# Fitting an antibody to a ligand-binding SH3 protein

How can antibody loops grip a surface that mixes aromatic rings, charged side chains and exposed strand backbone? Burying nonpolar surface is favorable, but polar groups stripped of water need new partners. This is the problem posed by ligand-binding protein SH3 from the Burkholderia cepacia complex. All structures and binding effects here are computed, and none is measured.

Target sequence: MNYVVTKPHRSEYPNPIRLNKGDPFVIGEKDQGPEGWDNWFFCTAPGQAGGWVPLQVIERLADGTGRALEDYTARELDVDAGETLIGFRILNGWVWCERLSCDDAGWVPLRNLEADGE

Starting antibody Fv: VH: EVQLVESGGGLVQPGGSLRLSCAASGFTSSSYSMNWVRQAPGKGLEWVSYISGSGRSIYYADSVKGRFTISRDNAKNSLYLQMNSLRAEDTAVYYCARGSLMVVDTYYSESLDYWGQGTLVTVSS VL: DIVMTQSPLSLPVTPGEPASISCRSSQSLDRPNSPTVLDWYLQKPGQSPQLLIYLVSNRASGVPDRFSGSGSGTDFTLKISRVEAEDVGVYYCMQSRKIYTFGQGTRLEIK

The predicted pose of the binder on its target:
């Protein structure tokens, strides 16, 4: 789906967490942020600074740790108002977006976007 | 009932111009992306151009960039392709196709779910 | 650009027998946080193309369940469990990750 950026967004995490399916991690605090951003958890994995992981990617194990249900990255996309993006997934108030002109991709808050189509 | 009807094809000399139209009915045009896809005689499908529902996002195949211009008039439910500097290799049947959002769980993409009958463009000296 | 390569290019089939069509992309269509965007289209003789399968394995409305899609990464397959006379035509895969690119087509014929 095409989106137009209505409000700029900048990533706060230069080294976003990256997980492959089956990777173990420690499940941390749930995000207490704006409406629709619940079900994001701050997780840490071996050798990484940590990052926000959506509930849909988390398998909670018996010992209280997490395992990734799919490949995932917390990478956010730096965008300016007026840019056009293609979205592929909506999770918990965020859209995974991609620029068609290059391989640049990442999460953008849904509230910063306007859908261009259905 | 969704219908797409192309028109404006014909015989044109190399270097000439032609404007294709696609009349849409049975859906709200501004809610869907639209595409032109061509098929040279006896050959496969080649995507040509894309325009978003509002017209704010436009893309072209490299083979037509700078020569073709896609546009739409949502008040008339119409899609257009202005073709300039035509070449023999532009000879094809040109289809308009509707891009529709396909959703599975939390994932989505656009697929070409409705196509017109096509209009033939022949570029020949 | 992502190049889509189909095999075979010609597929004669006896009615009632299965058919399998392969599609390979020049780079993986799998991405983190993103679906695998691979469609299949059928163009019957003298007709416009029609959508058969979207997002690898999901049948479009009205498509019989004898059609199934599968695959991941760079390798994708369309299967027809029992070919019928009405299945004759040219089958195209299409990626929609980066601009749309069709495969060159597989012509299915009844022998």

Numbering is sequential along each chain. Antibody residues carry the label VH or VL, and all others belong to the target. Each variant is built on, and compared with, the best design so far.

## VH Y107→I, VL S34→Y and VL K98→A

Q: VH Y107 hydrogen-bonds to target E70 and R89, VL S34 grazes F88 and W96, and VL K98 forms a salt bridge with D103. What follows from changing them to isoleucine, tyrosine and alanine?

A: The edits are predicted to destabilize the complex greatly, leaving no reliable pose. Lost polar bonds or added bulk could be responsible, but no single edit can be blamed.

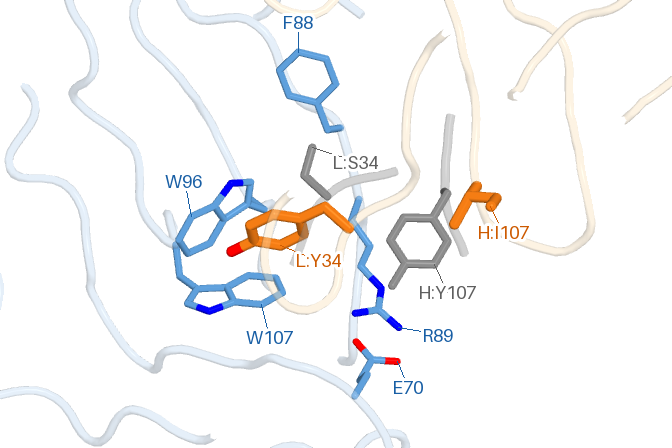
VL S34→Y and VH Y107→I are overlaid on the earlier pose near E70, F88, R89, W96 and W107, with old side chains gray, new ones orange and target residues blue. Dashes in these pictures mark polar contacts in a single prediction; only those that persist from model to model count as bonds in the text.

## VL S34→G

Q: VL S34, in CDR-L1, only brushes F88 and W96. Does removing its side chain matter?

A: The variant is a poorer predicted binder. Glycine keeps only faint contact with W96 and may leave the loop too flexible.

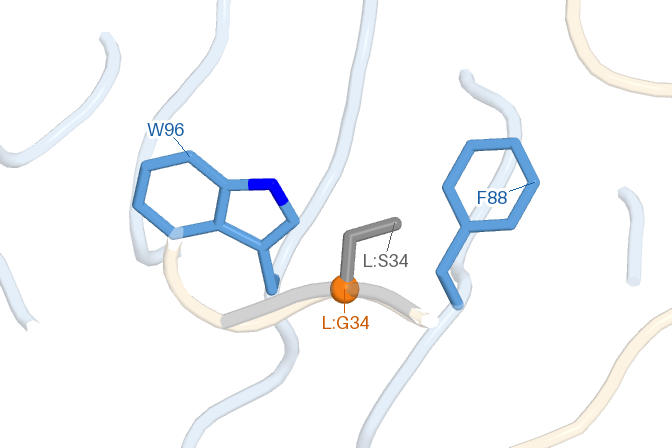
VL S34→G is shown beside F88 and W96.

## VH T106→W

Q: VH T106, in CDR-H3, hydrogen-bonds to R89, pairs backbones with I90 and rests against L91. How does tryptophan fare?

A: The modelled interface deteriorates sharply, and the pose becomes uncertain. The large ring probably cannot fit where the backbones meet, and threonine's hydroxyl is lost.

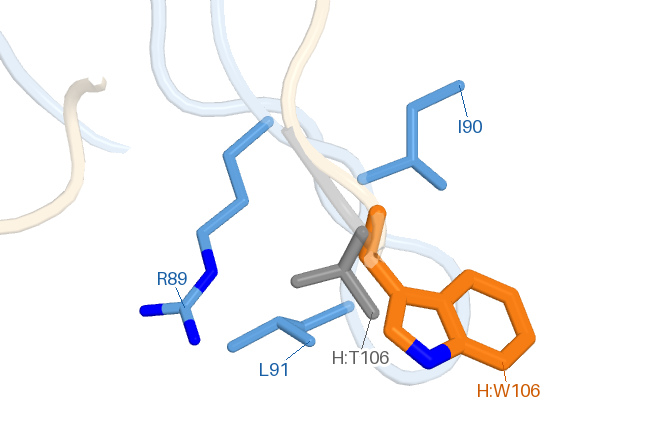
VH T106→W is shown with R89, I90 and L91.

## VL N33→V

Q: VL N33 lies against Y72, W96 and W107 and hydrogen-bonds to the T73 backbone. What does valine do here?

A: It is predicted to stabilize the complex greatly and is carried forward. Valine keeps the aromatic contacts, and its backbone bonds to D71 and R89, although VH Y107 loses its bond to E70. A small nonpolar group likely suits these rings better than an amide that is costly to dehydrate.

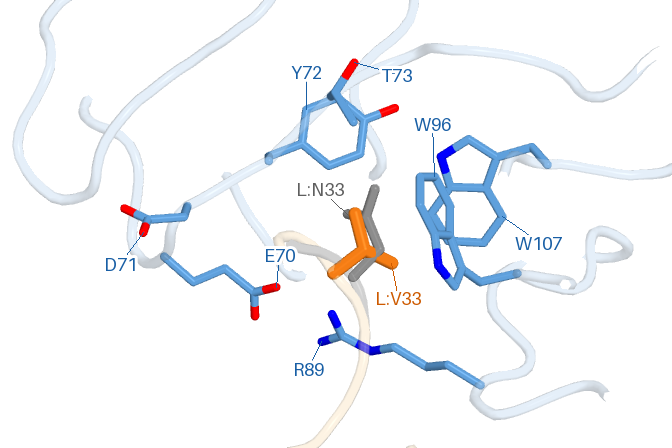
VL N33→V is shown among E70, D71, Y72, T73, R89, W96 and W107.

## VL V33→F

Q: VL V33 sits against Y72, W96 and W107. What if it grows to phenylalanine?

A: The edit is predicted to be deleterious. The ring touches R18, D71, Y72, T73 and W96, but the W107 contact and the backbone hydrogen bonds disappear. It seems too large to sit as valine does.

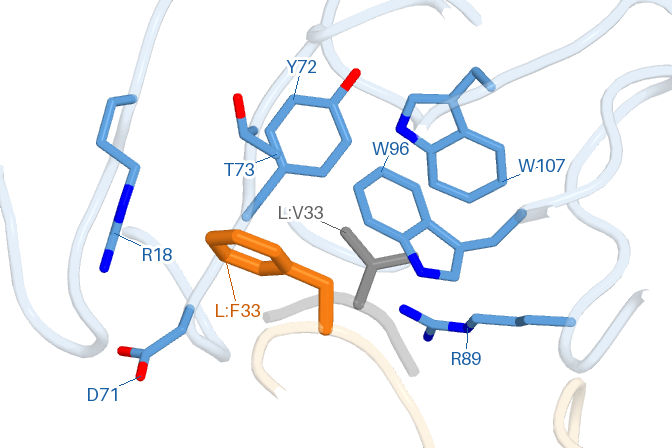
VL V33→F is shown among R18, D71, Y72, T73, R89, W96 and W107.

## VH S54→R

Q: VH S54, in CDR-H2, bonds to D116 through both side chain and backbone. What does a positive charge change?

A: The edit is predicted to be neutral, so serine stays. Arginine keeps the backbone bond and forms a salt bridge with E114, perhaps just offsetting the lost hydroxyl bond.

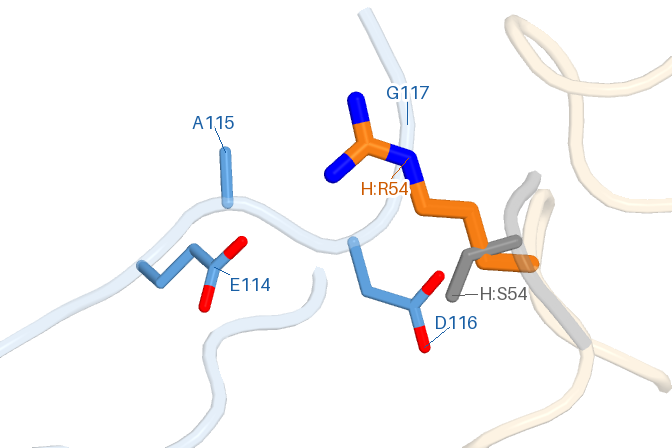
VH S54→R is shown with E114, A115, D116 and G117.

## VH S31→T

Q: VH S31, in CDR-H1, makes a backbone-to-backbone hydrogen bond with the terminal E118. How does threonine compare?

A: The modelled interface is essentially unchanged. Threonine leans on E118 without that bond, apparently an even trade, and is not kept.

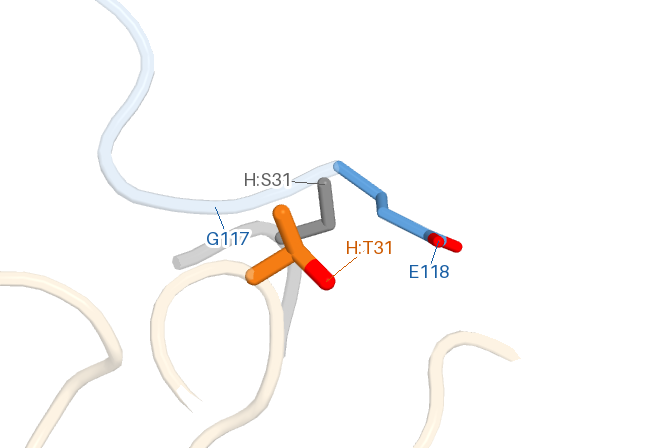
VH S31→T is shown beside G117 and E118.

## VH L101→M

Q: VH L101, in CDR-H3, rests on target M1. What happens with the more flexible methionine?

A: The variant is neither a better nor a poorer predicted binder, so leucine stays. Methionine also covers M1, suggesting that either nonpolar chain serves. VH Y108 loses its contacts with M1 and Y3 at no evident cost.

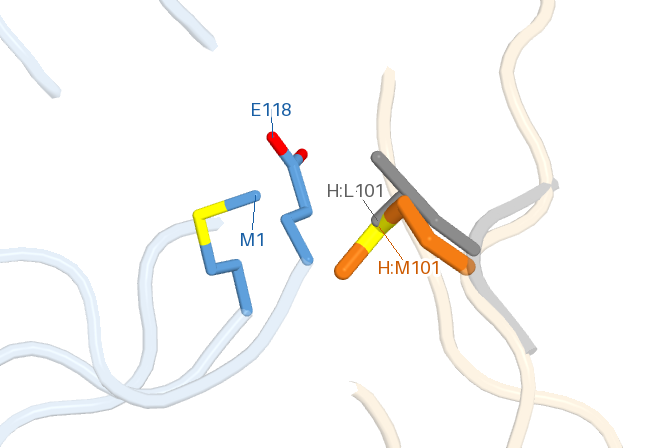
VH L101→M is shown with M1 and E118.

## VH S31→N

Q: VH S31 still pairs with the E118 backbone. What about asparagine?

A: This too is predicted to be neutral and is set aside. Asparagine only skims G117 and E118. Together with the threonine result, this suggests that the position contributes little.

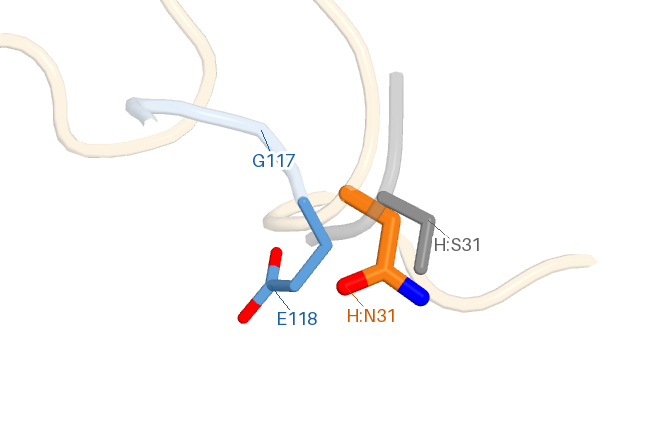
VH S31→N is shown beside G117 and E118.

## VL P35→D

Q: VL P35, in CDR-L1, lies against F88. What is the effect of aspartate?

A: It is predicted to be strongly deleterious, and no dependable pose emerges. Likely causes are the loss of proline's rigidity and a charge placed against a nonpolar ring.

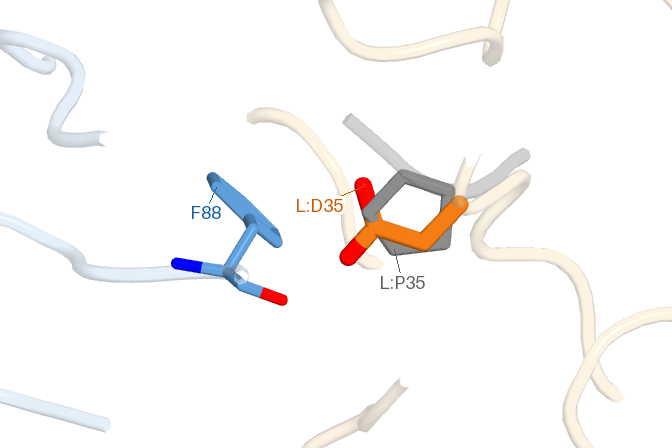
VL P35→D is overlaid on the earlier pose beside F88.

## VH Y108→L

Q: VH Y108, in CDR-H3, touches M1 and the G87 to I90 strand, hydrogen-bonds to Y3 and pairs backbones with F88. How does leucine perform?

A: The modelled interface improves, and the edit is kept. Leucine retains the backbone pairing and lies against F88 and I90, while the Y3 bond goes. A compact nonpolar chain may fit the strand more comfortably, despite touching less.

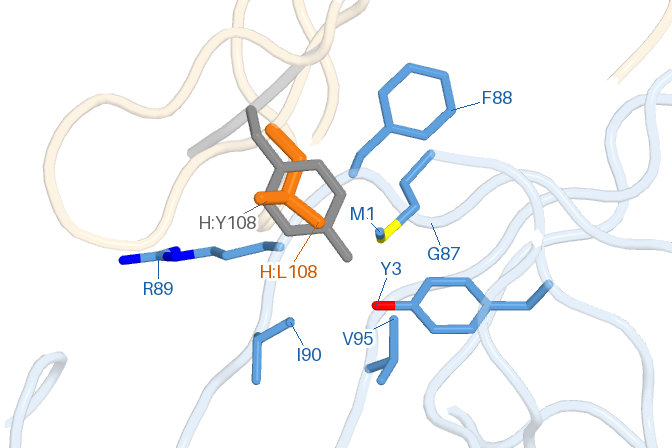
VH Y108→L is shown among M1, Y3, G87, F88, R89, I90 and V95.

## VH Y32→K, VH S33→I and VL P32→L

Q: At this stage VH Y32 and VH S33 have no lasting target contact, and VL P32 touches D71. What do lysine, isoleucine and leucine bring?

A: The variant is a better predicted binder, and all three edits are carried forward. VH K32 bonds to the E118 backbone, VH I33 grazes N2, D116 and G117, and VL L32 spreads over R18, D71, Y72 and T73. New hydrogen bonds also link VH G53 to D116, VH S57 to N2 and VH L101 to E118. A better-held acidic tail or broader packing could explain the gain, but the credit cannot be divided.

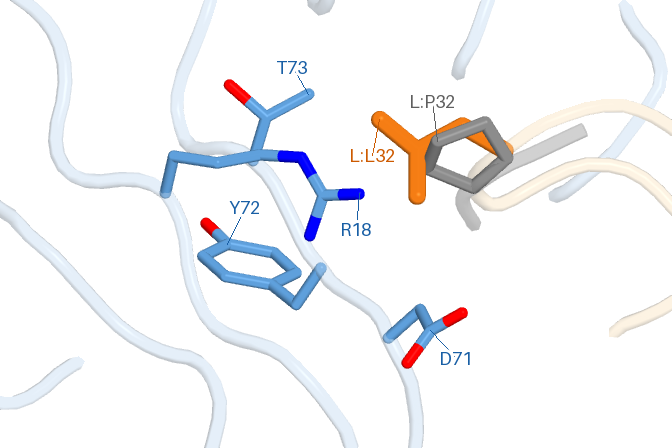
VL P32→L is shown with R18, D71, Y72 and T73.

## VH G99→A

Q: VH G99, in CDR-H3, has no persistent contact with the target. Does an added methyl group register?

A: The edit is predicted to be neutral and is not kept. Alanine makes no steady contact either, and the loop appears to accommodate it.

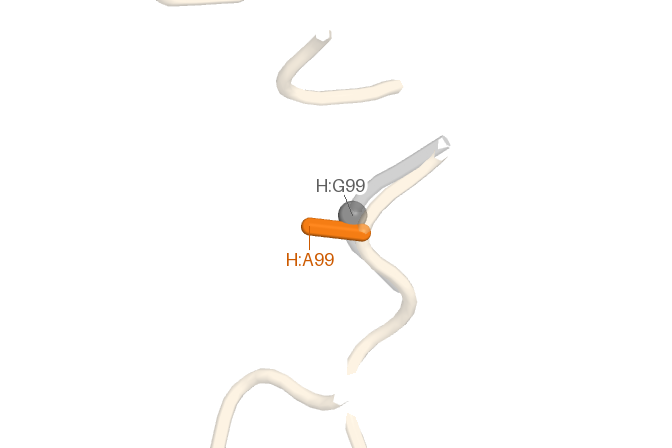
VH G99→A is shown with no target residue close enough to draw.

## VH L108→D

Q: VH L108 pairs backbones with F88 and now lies against F88, R89 and I90. How does the similarly shaped aspartate fare?

A: It is predicted to destabilize the complex. Aspartate keeps the backbone pairing and F88 contact and bonds to the M1 backbone, but it loses R89 and I90. The new bond probably cannot repay the lost packing and a partly buried charge.

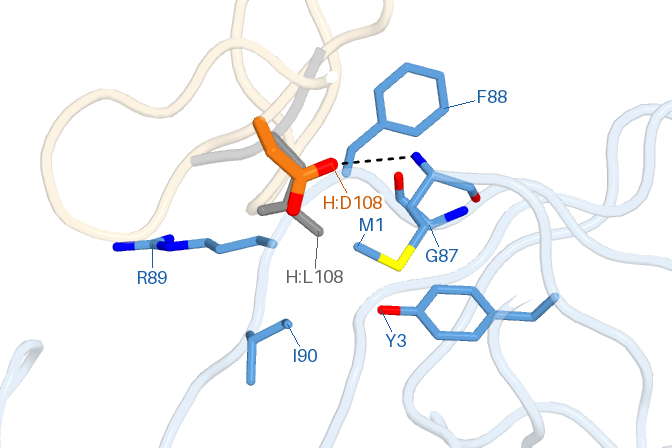
VH L108→D is shown among M1, Y3, G87, F88, R89 and I90.

## VH G53→T

Q: VH G53, in CDR-H2, holds D116 through backbone hydrogen bonds. What does threonine add?

A: The modelled interface holds about level, so glycine stays. Threonine adds side-chain bonds to D116 and touches G117, but these contacts do not explain the flat result.

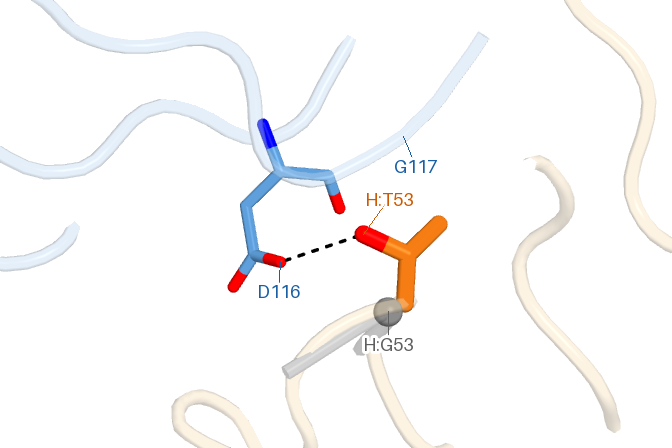
VH G53→T is shown beside D116 and G117.

## VH K32→Y, VH I33→S and VL V33→N

Q: VH K32 holds E118, VH I33 skims N2, D116 and G117, and VL V33 meets Y72, W96, W107 and R89. What if all three revert to their starting residues?

A: The result is a poorer predicted binder. Both VH positions lose steady contact, and the hydrogen bonds gained at VH G53, VH S57 and VH L101 vanish. VL N33 regains its T73 bond but loses Y72 and R89. This fits the earlier preference for valine, though the VH edits may share the blame.

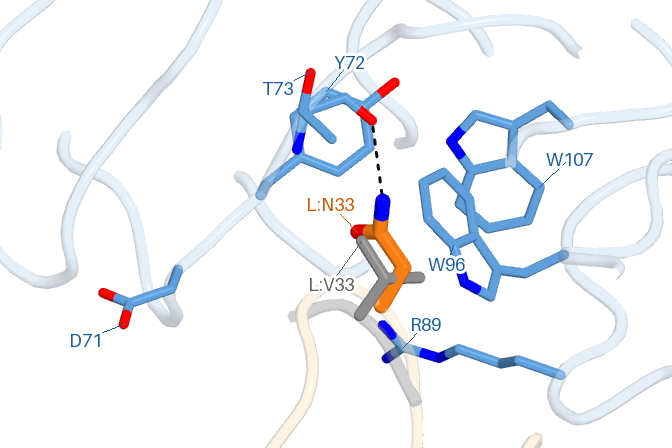
VL V33→N is shown among D71, Y72, T73, R89, W96 and W107.

## VL L32→M

Q: VL L32, in CDR-L1, covers R18, D71, Y72 and T73. How does methionine compare?

A: It is predicted to be neutral, and leucine is retained. Methionine reaches the same residues, suggesting that this patch accepts either nonpolar shape.

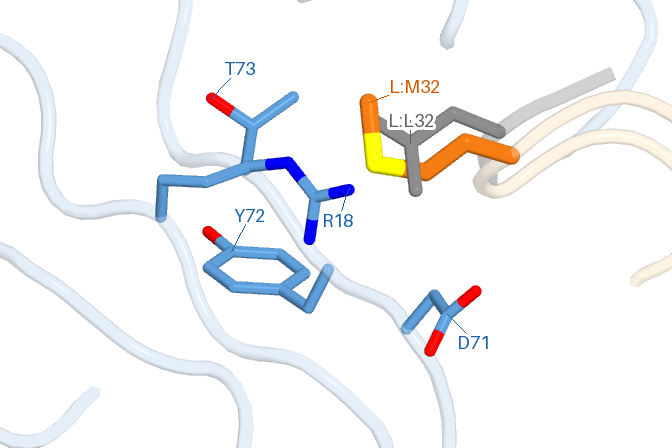
VL L32→M is shown with R18, D71, Y72 and T73.

## The resulting design

The best design overall carries VH Y32→K, VH S33→I, VH Y108→L, VL P32→L and VL N33→V. It is a far better predicted binder than the start, with a confidently modelled interface.

Final sequence: VH: EVQLVESGGGLVQPGGSLRLSCAASGFTSSSKIMNWVRQAPGKGLEWVSYISGSGRSIYYADSVKGRFTISRDNAKNSLYLQMNSLRAEDTAVYYCARGSLMVVDTYLSESLDYWGQGTLVTVSS VL: DIVMTQSPLSLPVTPGEPASISCRSSQSLDRLVSPTVLDWYLQKPGQSPQLLIYLVSNRASGVPDRFSGSGSGTDFTLKISRVEAEDVGVYYCMQSRKIYTFGQGTRLEIK

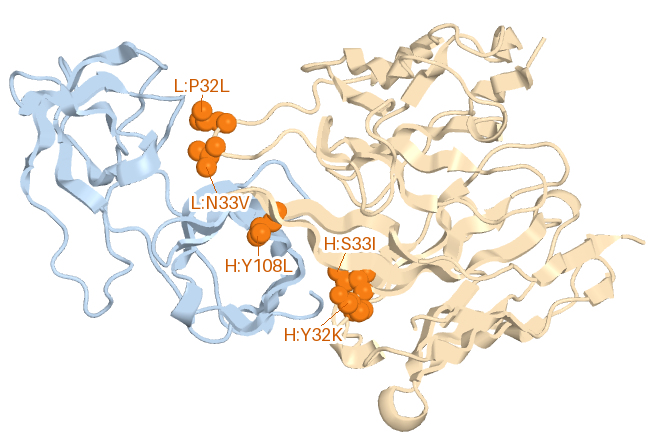
The whole final complex is shown with the target pale blue, the binder pale orange and the changed side chains as orange spheres.

## What this target wants

The predictions favor compact nonpolar side chains at two places: valine at VL 33, against Y72, W96 and W107, and leucine at VH 108, along the F88 to I90 strand. They also favor keeping VH T106 paired with that strand, VL P35 against F88 and serine at VL 34.

VH K32 and VH I33 near the acidic tail, with VL L32 beside Y72, are favored as a group. VL 32 also accepts methionine, and the substitutions tried at VH 31, 53, 54, 99 and 101 make little predicted difference.

The predictions disfavor large rings at VL 33 or VH 106, aspartate at VL 35 or VH 108, and glycine at VL 34. Throughout, they reward a good fit more reliably than extra contacts.